# Antibody mutations at the surface of NT01EI_0766

The target was NT01EI_0766, a UPF0231 protein from Edwardsiella ictaluri. Its site spanned strands and nearby loops, with hydrophobic side chains beside an acidic patch.

Target: MDYEFRHDIGGQVIALFSMGHEAVGHWLNEEVKGDLALLSRIEQEAAALKGSERQWQLEGHEYTLWLDSEEVMVRANQLALESDELDDGMRYYDEESLSLCGLEDFLQVLTRYRSFIQQH

Starting antibody Fv: VH: QVQLVQSGAEVKKPGASVKVSCKASGYPAFVSNINWVRQAPGQGLEWMGEINRLNGETYYDEKFQGRVTMTRDTSISTAYMELSRLRSDDTAVYYCARRMSLPGSSLRYWGQGTTVTVSS VL: DIQMTQSPSFLSASVGDRVTITCRASQSIDDALAWYQQKPEKAPKRLIYKASSLSSGVPSRFSGSGSGTEFTLTISSLQPEDFATYYCQQSYDKSFTFGQGTKLEIK

Here is the predicted structure of the unmutated complex.
């Protein structure tokens, strides 16, 4: 993944992701917003899935996080993913609406995001 | 919960074409790379090609170049493999399998297989 | 294309034995190697990914090792349900080549 973290003029953390992972950045900026307790909860849920076939999801206002023991998806809530909800209007699912990545890479993102927030 | 369900067995004559379907459910399969692998009776696994279901990009093994066409219909979460100018040595079980759109990823989920018999 | 060569092609062993299957790549593939188990008339099942990572639901008696050109699948204590054919596959480049398979028979 290709990404960076910075502060805006108001001191808020902004995550910027590219190369098909923009949805992860949007989720961090719109749903997480520097909430370290939420990050810890997500990390605990991911650890509990290790070695299992189970899945876990966290539905936010705009984005849903889905994960299992190997893979992570971040999607915009307006994107239809169920087979009975698919239609010809898939124009809106672009790289800013959906990201799929490995769980290890995702957990590394969370570690770096935490470190950036805690440094200053 | 990810499931790949393939179309039923086919019997074809030499020179015909066959089109096998692979429907994905329970996970955002339309962001996945669907691979096609065949296995002739008593033989090993033979990779045929892949399609990125989101953007439609295809890569074919050179053995099948010019005879195979892989397509998708995102509205019904289905990928297709069409093999033309069939001959008796195309008799095989044809599998679809799914991997992440990430370098080095492997075939995590497999369909049940579709038997194609080519006989006069 | 990257060629993948498995050895042995056939292996006969007893319950409780330690078995080792080797896969060799014609060029370096880093850790982009997976192992699959296939039982008669069934779809393959992934056992190992990234050379050494165990898939979920796979018993811990299965392990993978290696990098570069030499890879090994080990079953530490063979069980009756391990009778199957085993395949390696590289995912380093877009040829996605399988090994020719190793048929494991129980004595």
């Amino acid at each position: 993944m290709d990404y960076e973290f910075r502060h805006d003029i108001g001191g808020q953390v902004i995550a910027l992701f590219s190369m098909g992972h923009e949805a992860v950045g949007h989720w961090l900026n719109e749903e997480v917003k520097g909430d370290l307790a939420l990050l810890s909860r997500i990390e605990q849920e991911a650890a509990a899935l290790k070695g299992s076939e189970r899945q876990w999801q966290l539905e936010g206002h705009e984005y849903t996080l889905w994960l299992d023991s190997e893979e992570v998806m971040v999607r915009a809530n307006q994107l239809a993913l169920e087979s009975d909800e698919l239609d010809d209007g898939m124009r809106y699912y672009d790289e800013e609406s959906l990201s799929l990545c490995g769980l290890e890479d995702f957990l590394q993102v969370l570690t770096r995001y935490r470190s950036f927030i805690q440094q200053h | 919960q990810v499931q790949l369900v393939q179309s039923g067995a086919e019997v074809k004559k030499p020179g015909a074409s066959v089109k096998v379907s692979c429907k994905a459910s329970g996970y955002p399969a339309f962001v996945s790379n669907i691979n096609w692998v065949r296995q002739a009776p008593g033989q090993g696994l033979e990779w045929m090609g892949e399609i990125n279901r989101l953007n439609g990009e295809t890569y074919y093994d050179e053995k099948f170049q010019g005879r195979v066409t892989m397509t998708r219909d995102t509205s019904i979460s289905t990928a297709y493999m069409e093999l033309s100018r069939l001959r008796s040595d195309d008799t095989a079980v044809y599998y679809c399998a799914r991997r992440m759109s990430l370098p080095g990823s492997s075939l995590r989920y497999w369909g049940q297989g579709t038997t194609v018999t080519v006989s006069s | 294309d990257i060629q993948m060569t498995q050895s042995p092609s056939f292996l006969s062993a007893s319950v409780g034995d330690r078995v080792t299957i080797t896969c060799r790549a014609s060029q370096s593939i880093d850790d982009a190697l997976a192992w699959y188990q296939q039982k008669p008339e069934k779809a393959p099942k992934r056992l190992i990914y990234k050379a050494s990572s165990l898939s979920s639901g796979v018993p811990s008696r299965f392990s993978g090792s290696g990098s570069g050109t030499e890879f090994t699948l080990t079953i530490s204590s063979l069980q009756p349900e391990d009778f199957a054919t085993y395949y390696c596959q590289q995912s380093y480049d877009k040829s996605f080549t399988f090994g020719q398979g190793t048929k494991l028979e129980i004595k």

All structures and outcomes were computed, and none was tested experimentally. Numbering is sequential within each chain.

Initially, heavy-chain Y27, P28, F30 and V31 in CDR-H1 covered target W66, M73, M90, L98 and L100. Heavy-chain R98 and R108 and light-chain R46 formed salt bridges to the acidic patch of target D68, E70 and E71.

## 1. Heavy-chain F30V and M100N

F30V in CDR-H1 and M100N in CDR-H3 together left predicted affinity about the same, and the starting design was retained. As the pose shifted, heavy-chain position 30 traded target M90 for L81. The polar N100 hydrogen-bonded to target E71 and touched L100, which heavy-chain V31 released, so gains and losses may have balanced.

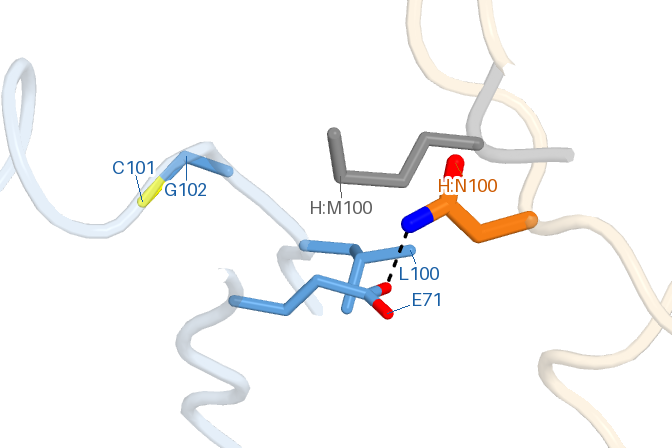
Heavy-chain M100N, with the old side chain gray, the new one orange, and target E71, L100, C101 and G102 blue. Throughout, dashed lines are the polar contacts of just the one model drawn; some don't hold up in repeat predictions, and the text doesn't count them.

## 2. Heavy-chain L107F

The CDR-H3 mutant L107F came out ahead in the prediction and became the best design so far. Neither leucine nor the larger, aromatic phenylalanine steadily touched the target, so contacts did not explain the gain.

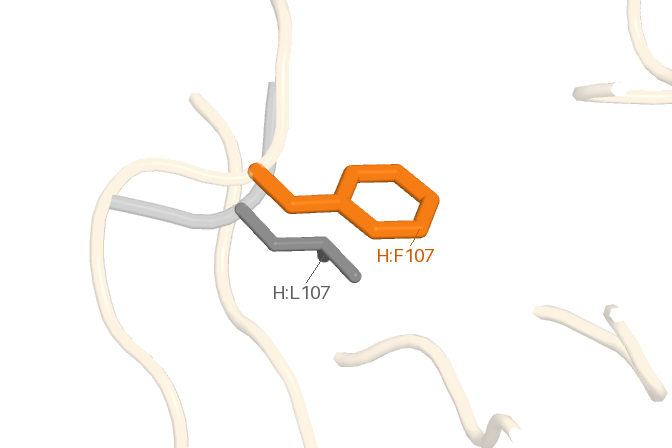
Heavy-chain L107F, with no target residue near enough to draw.

## 3. Heavy-chain P28F

P28F was computed to be unfavorable and was dropped. Proline had rested on target M73 and L81, whereas phenylalanine met W66, E71, V72, M73 and L100. Heavy-chain F30 lost target L81 and heavy-chain V31 lost target L100, suggesting that in this background the ring competed with its neighbors.

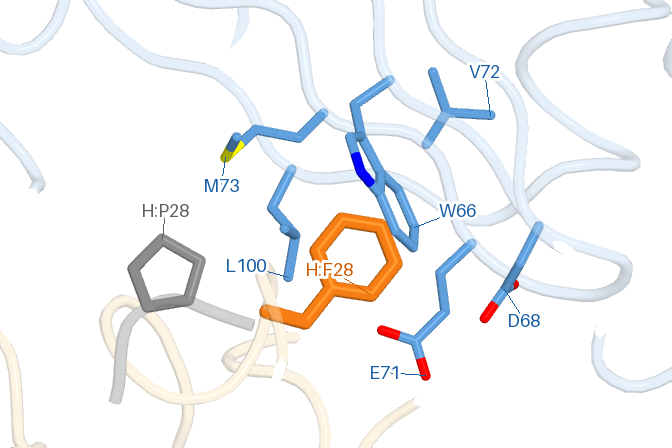
Heavy-chain P28F near target W66, E71, M73 and L100, with the old binder overlaid on the new pose.

## 4. Heavy-chain S32Y and light-chain S56T

Pairing S32Y in CDR-H1 with S56T in CDR-L2 made little difference to predicted affinity, and the pair was not adopted. Heavy-chain Y32 hydrogen-bonded to target E71, where serine had lacked a steady partner. Light-chain position 56 exchanged its hydrogen bond to target E53 for bonds to S69 and E70. The pose shifted and CDR-H1 lost contacts with target L81 and L98, perhaps offsetting these gains.

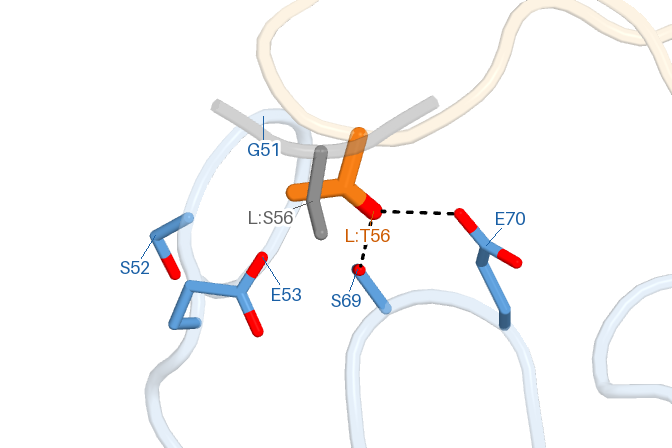
Light-chain S56T beside target G51, S52, E53, S69 and E70.

## 5. Heavy-chain V31A

V31A was roughly neutral in the prediction and was not kept. Valine had spanned target L98 and L100, while the smaller alanine reached only L100, apparently at little cost.

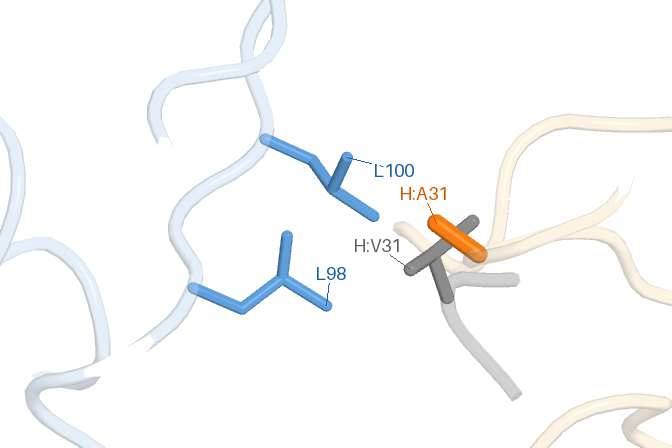
Heavy-chain V31A beside target L98 and L100.

## 6. Heavy-chain P28F and L102S

With P28F and the CDR-H3 mutation L102S, predicted affinity stayed level, leaving the best design so far in place. In a shifted pose, heavy-chain F28 lay against target D68, E71, M73 and L100, without proline's L81 contact. The small, polar S102 gave up leucine's contact with target C101. The contacts did not show why the pair escaped the penalty of P28F alone.

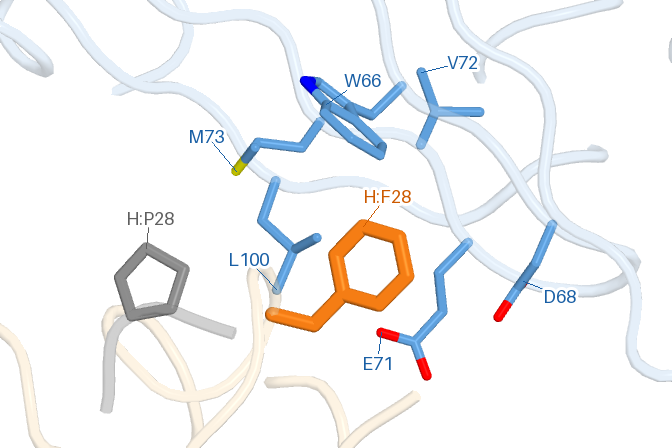
Heavy-chain P28F near target D68, E71, M73 and L100, with the old binder overlaid on the new pose.

## 7. Heavy-chain G26H and P28I

The CDR-H1 mutations G26H and P28I were together expected to reduce affinity and were discarded. Heavy-chain H26 reached target W66, which glycine had not, while I28 met target L100 instead of M73 and L81. The pose moved, separating heavy-chain Y27 from target W66 and heavy-chain L102 from target C101. Those losses may have outweighed the new packing.

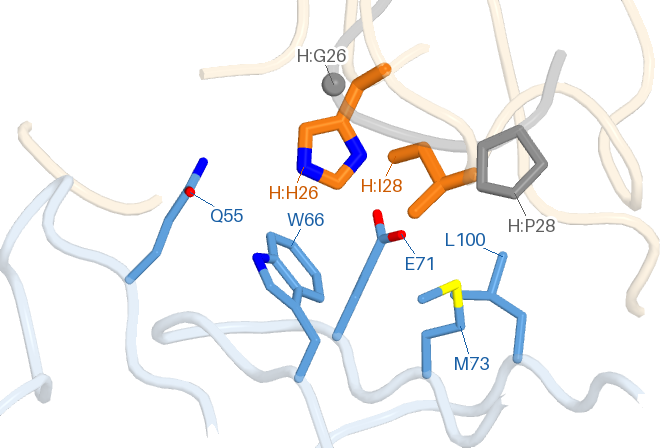
Heavy-chain G26H and P28I near target W66, M73 and L100, with the old binder overlaid on the new pose.

## 8. Heavy-chain S32Y and R53M

Predicted affinity was higher with S32Y and the CDR-H2 mutation R53M, and both joined L107F in the best design so far. Neither position steadily contacted the target before or after, so the effect was probably indirect and could not be assigned to either. Heavy-chain Y27 gained hydrogen bonds to target Q55 and R75, and heavy-chain R108 gained a salt bridge to target E53, although heavy-chain R98 lost its bridge to target E71.

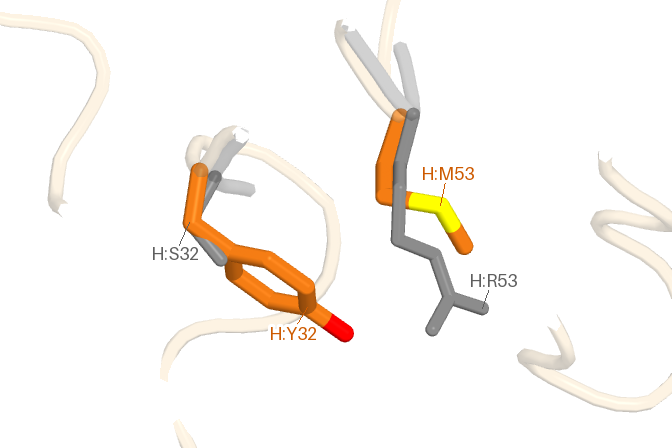
Heavy-chain S32Y and R53M, with the old binder overlaid on the new pose and no target residue near enough to draw.

## 9. Heavy-chain P28G and L102M

The mutant carrying P28G and L102M was probably less likely to bind, by the model, and was set aside. Proline had by now settled on target W66 and M73, whereas glycine only grazed M73. Methionine kept leucine's contact with target C101 but not L100. Reduced packing and a more flexible CDR-H1 were plausible causes.

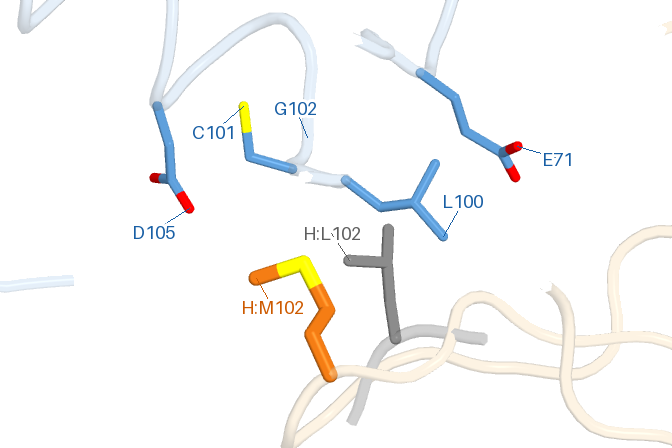
Heavy-chain L102M near target E71, L100, C101 and D105.

## 10. Heavy-chain P28F and L102S

In the updated background, P28F with L102S produced no clear change in predicted affinity and was not retained. Heavy-chain F28 left proline's contact with target W66 and lay along M73, R75, L79, A80 and L81. Serine only brushed target L100, where leucine had covered L100 and C101. Heavy-chain V31 also lost packing, possibly offsetting the ring's wider reach.

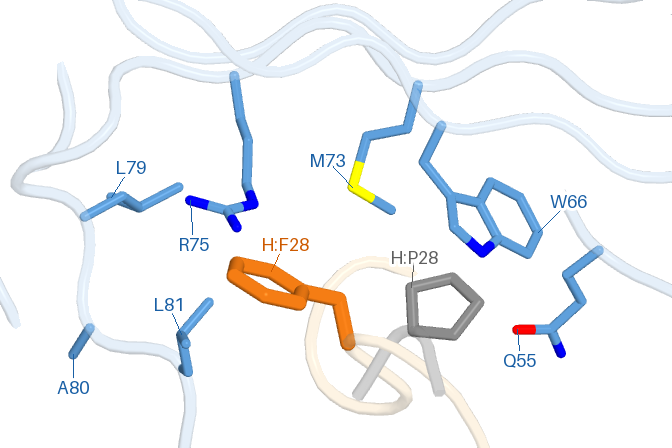
Heavy-chain P28F among target M73, R75, L79, A80 and L81.

## 11. Heavy-chain P28F

P28F alone came out about even in the prediction, so the best design so far stood. In a shifted pose, the ring met target M73, R75 and L81 rather than W66 and M73. Heavy-chain Y32 engaged target E71 and L100, but heavy-chain Y27, F30 and V31 lost target Q55, L86 and M73, respectively, in an apparently even trade.

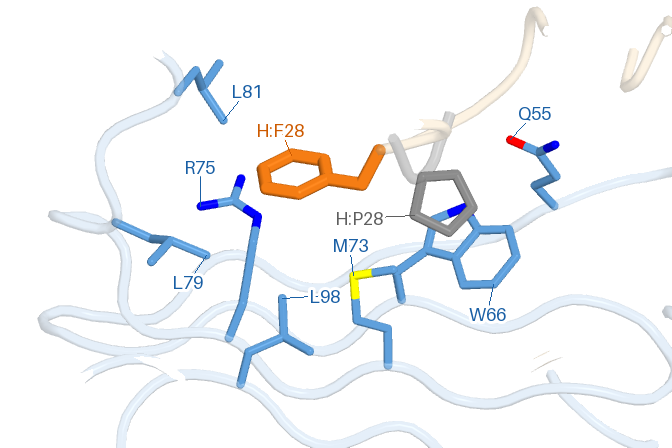
Heavy-chain P28F near target W66, M73, R75 and L81.

## 12. Heavy-chain P28F and light-chain S56T

Combining P28F with S56T was expected to enhance affinity, and both were carried forward. Heavy-chain F28 covered target M73, R75, L79, A80 and L81, compared with W66 and M73 for proline. Light-chain T56 stayed against target G51 and S52 but replaced the E53 hydrogen bond with bonds to S69 and E70. Threonine's extra methyl group may have helped orient its hydroxyl.

Comparison with mutant 11 pointed to S56T as the deciding addition. Its neutral showing within mutant 4 suggested that the benefit depended on the other residues present.

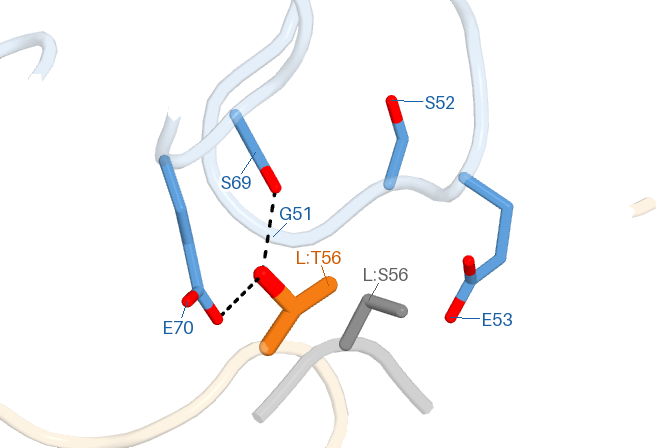
Light-chain S56T with target G51, S52, E53, S69 and E70.

## 13. Heavy-chain Y27V and F30M

Predicted affinity was lower with Y27V and F30M, and neither was kept. Tyrosine had hydrogen-bonded to target Q57 and R75 while lying against W66 and M73. Valine, lacking both ring and hydroxyl, touched only target L81. Methionine preserved phenylalanine's contact with target L86 and added M90. Losing the tyrosine interactions may have mattered, but the mutations were not tested separately.

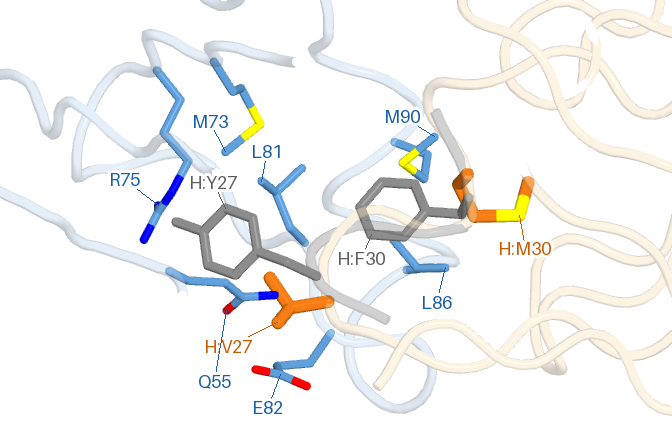
Heavy-chain Y27V and F30M near target M73, R75, L81, L86 and M90.

## 14. Heavy-chain F28V and L102F

The F28V and L102F mutant came out far behind in the prediction and was rejected. It could not be placed reliably on the target, so contacts offered no explanation. Valine may have been too small to cover target M73, R75 and L79 to L81, or phenylalanine too bulky beside target L100 and C101.

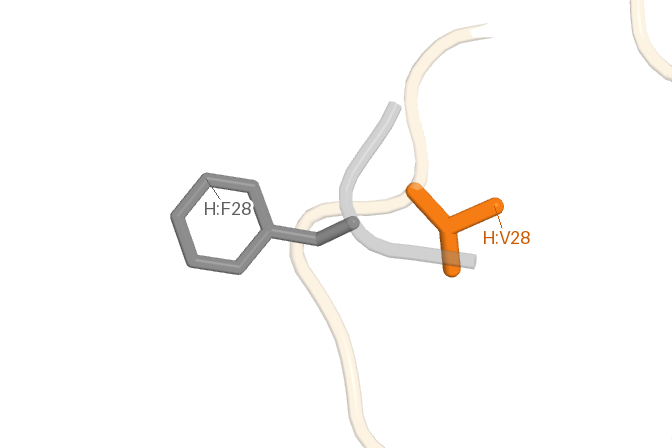
Heavy-chain F28V, with the old binder overlaid on the new pose and no target residue near enough to draw.

## 15. Heavy-chain F30L

F30L was computed to be unfavorable, so phenylalanine stayed. Leucine retained the contact with target L86 and added S83. However, heavy-chain Y27 lost its hydrogen bond to target Q57 and its packing against W66 and M73, suggesting that the cost came from rearranging CDR-H1.

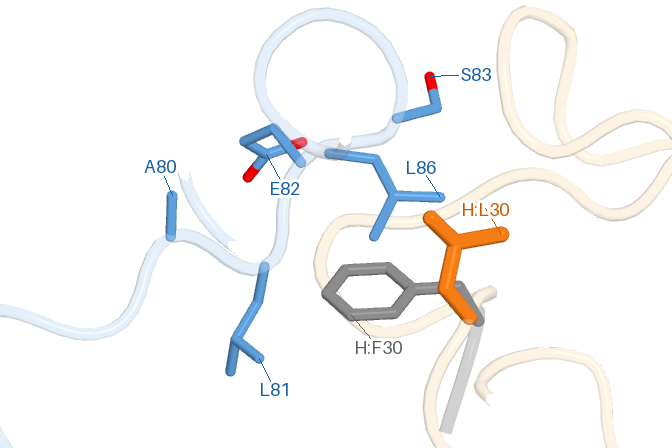
Heavy-chain F30L near target L81, E82, S83 and L86.

## The final design and the target's preferences

Mutant 12 was the best overall and came out far ahead of the starting design in the prediction, with a confidently modelled interface. It carried heavy-chain P28F, S32Y, R53M and L107F and light-chain S56T.

Final antibody Fv: VH: QVQLVQSGAEVKKPGASVKVSCKASGYFAFVYNINWVRQAPGQGLEWMGEINMLNGETYYDEKFQGRVTMTRDTSISTAYMELSRLRSDDTAVYYCARRMSLPGSSFRYWGQGTTVTVSS VL: DIQMTQSPSFLSASVGDRVTITCRASQSIDDALAWYQQKPEKAPKRLIYKASSLSTGVPSRFSGSGSGTEFTLTISSLQPEDFATYYCQQSYDKSFTFGQGTKLEIK

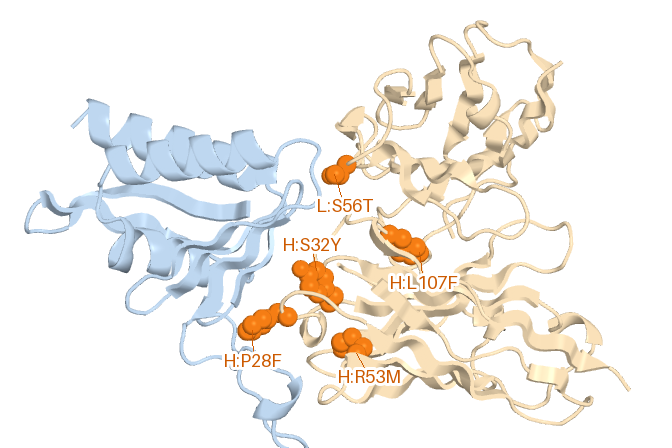
The final complex, with the target pale blue, the binder pale orange and the side chains changed from the start as orange spheres.

The predictions favored an aromatic CDR-H1 over the target's hydrophobic surface. Heavy-chain Y27 and Y32 combined packing around target M73 with hydrogen bonds, while heavy-chain F28 reached target L79 to L81 and heavy-chain F30 covered target L86. F28 featured in a gain only alongside light-chain T56. Nonpolar heavy-chain V31, L54, M100 and L102 completed the packing, with alanine tolerated at position 31. Heavy-chain F107 helped without steady contact, and M53, also out of contact, was tested only together with Y32.

At the acidic patch of target D68, E70 and E71, the favored design retained positive charge from heavy-chain R108 and light-chain R46. Light-chain Y49 rested against target E70, and light-chain T56 supplied a small hydrogen-bonding side chain.

The predictions argued against leucine at heavy-chain position 30 and against the heavy-chain pairs Y27V with F30M, G26H with P28I, probably P28G with L102M, and especially F28V with L102F. Added contacts at a mutated residue were not enough on their own, and were best judged alongside what the rest of CDR-H1 lost.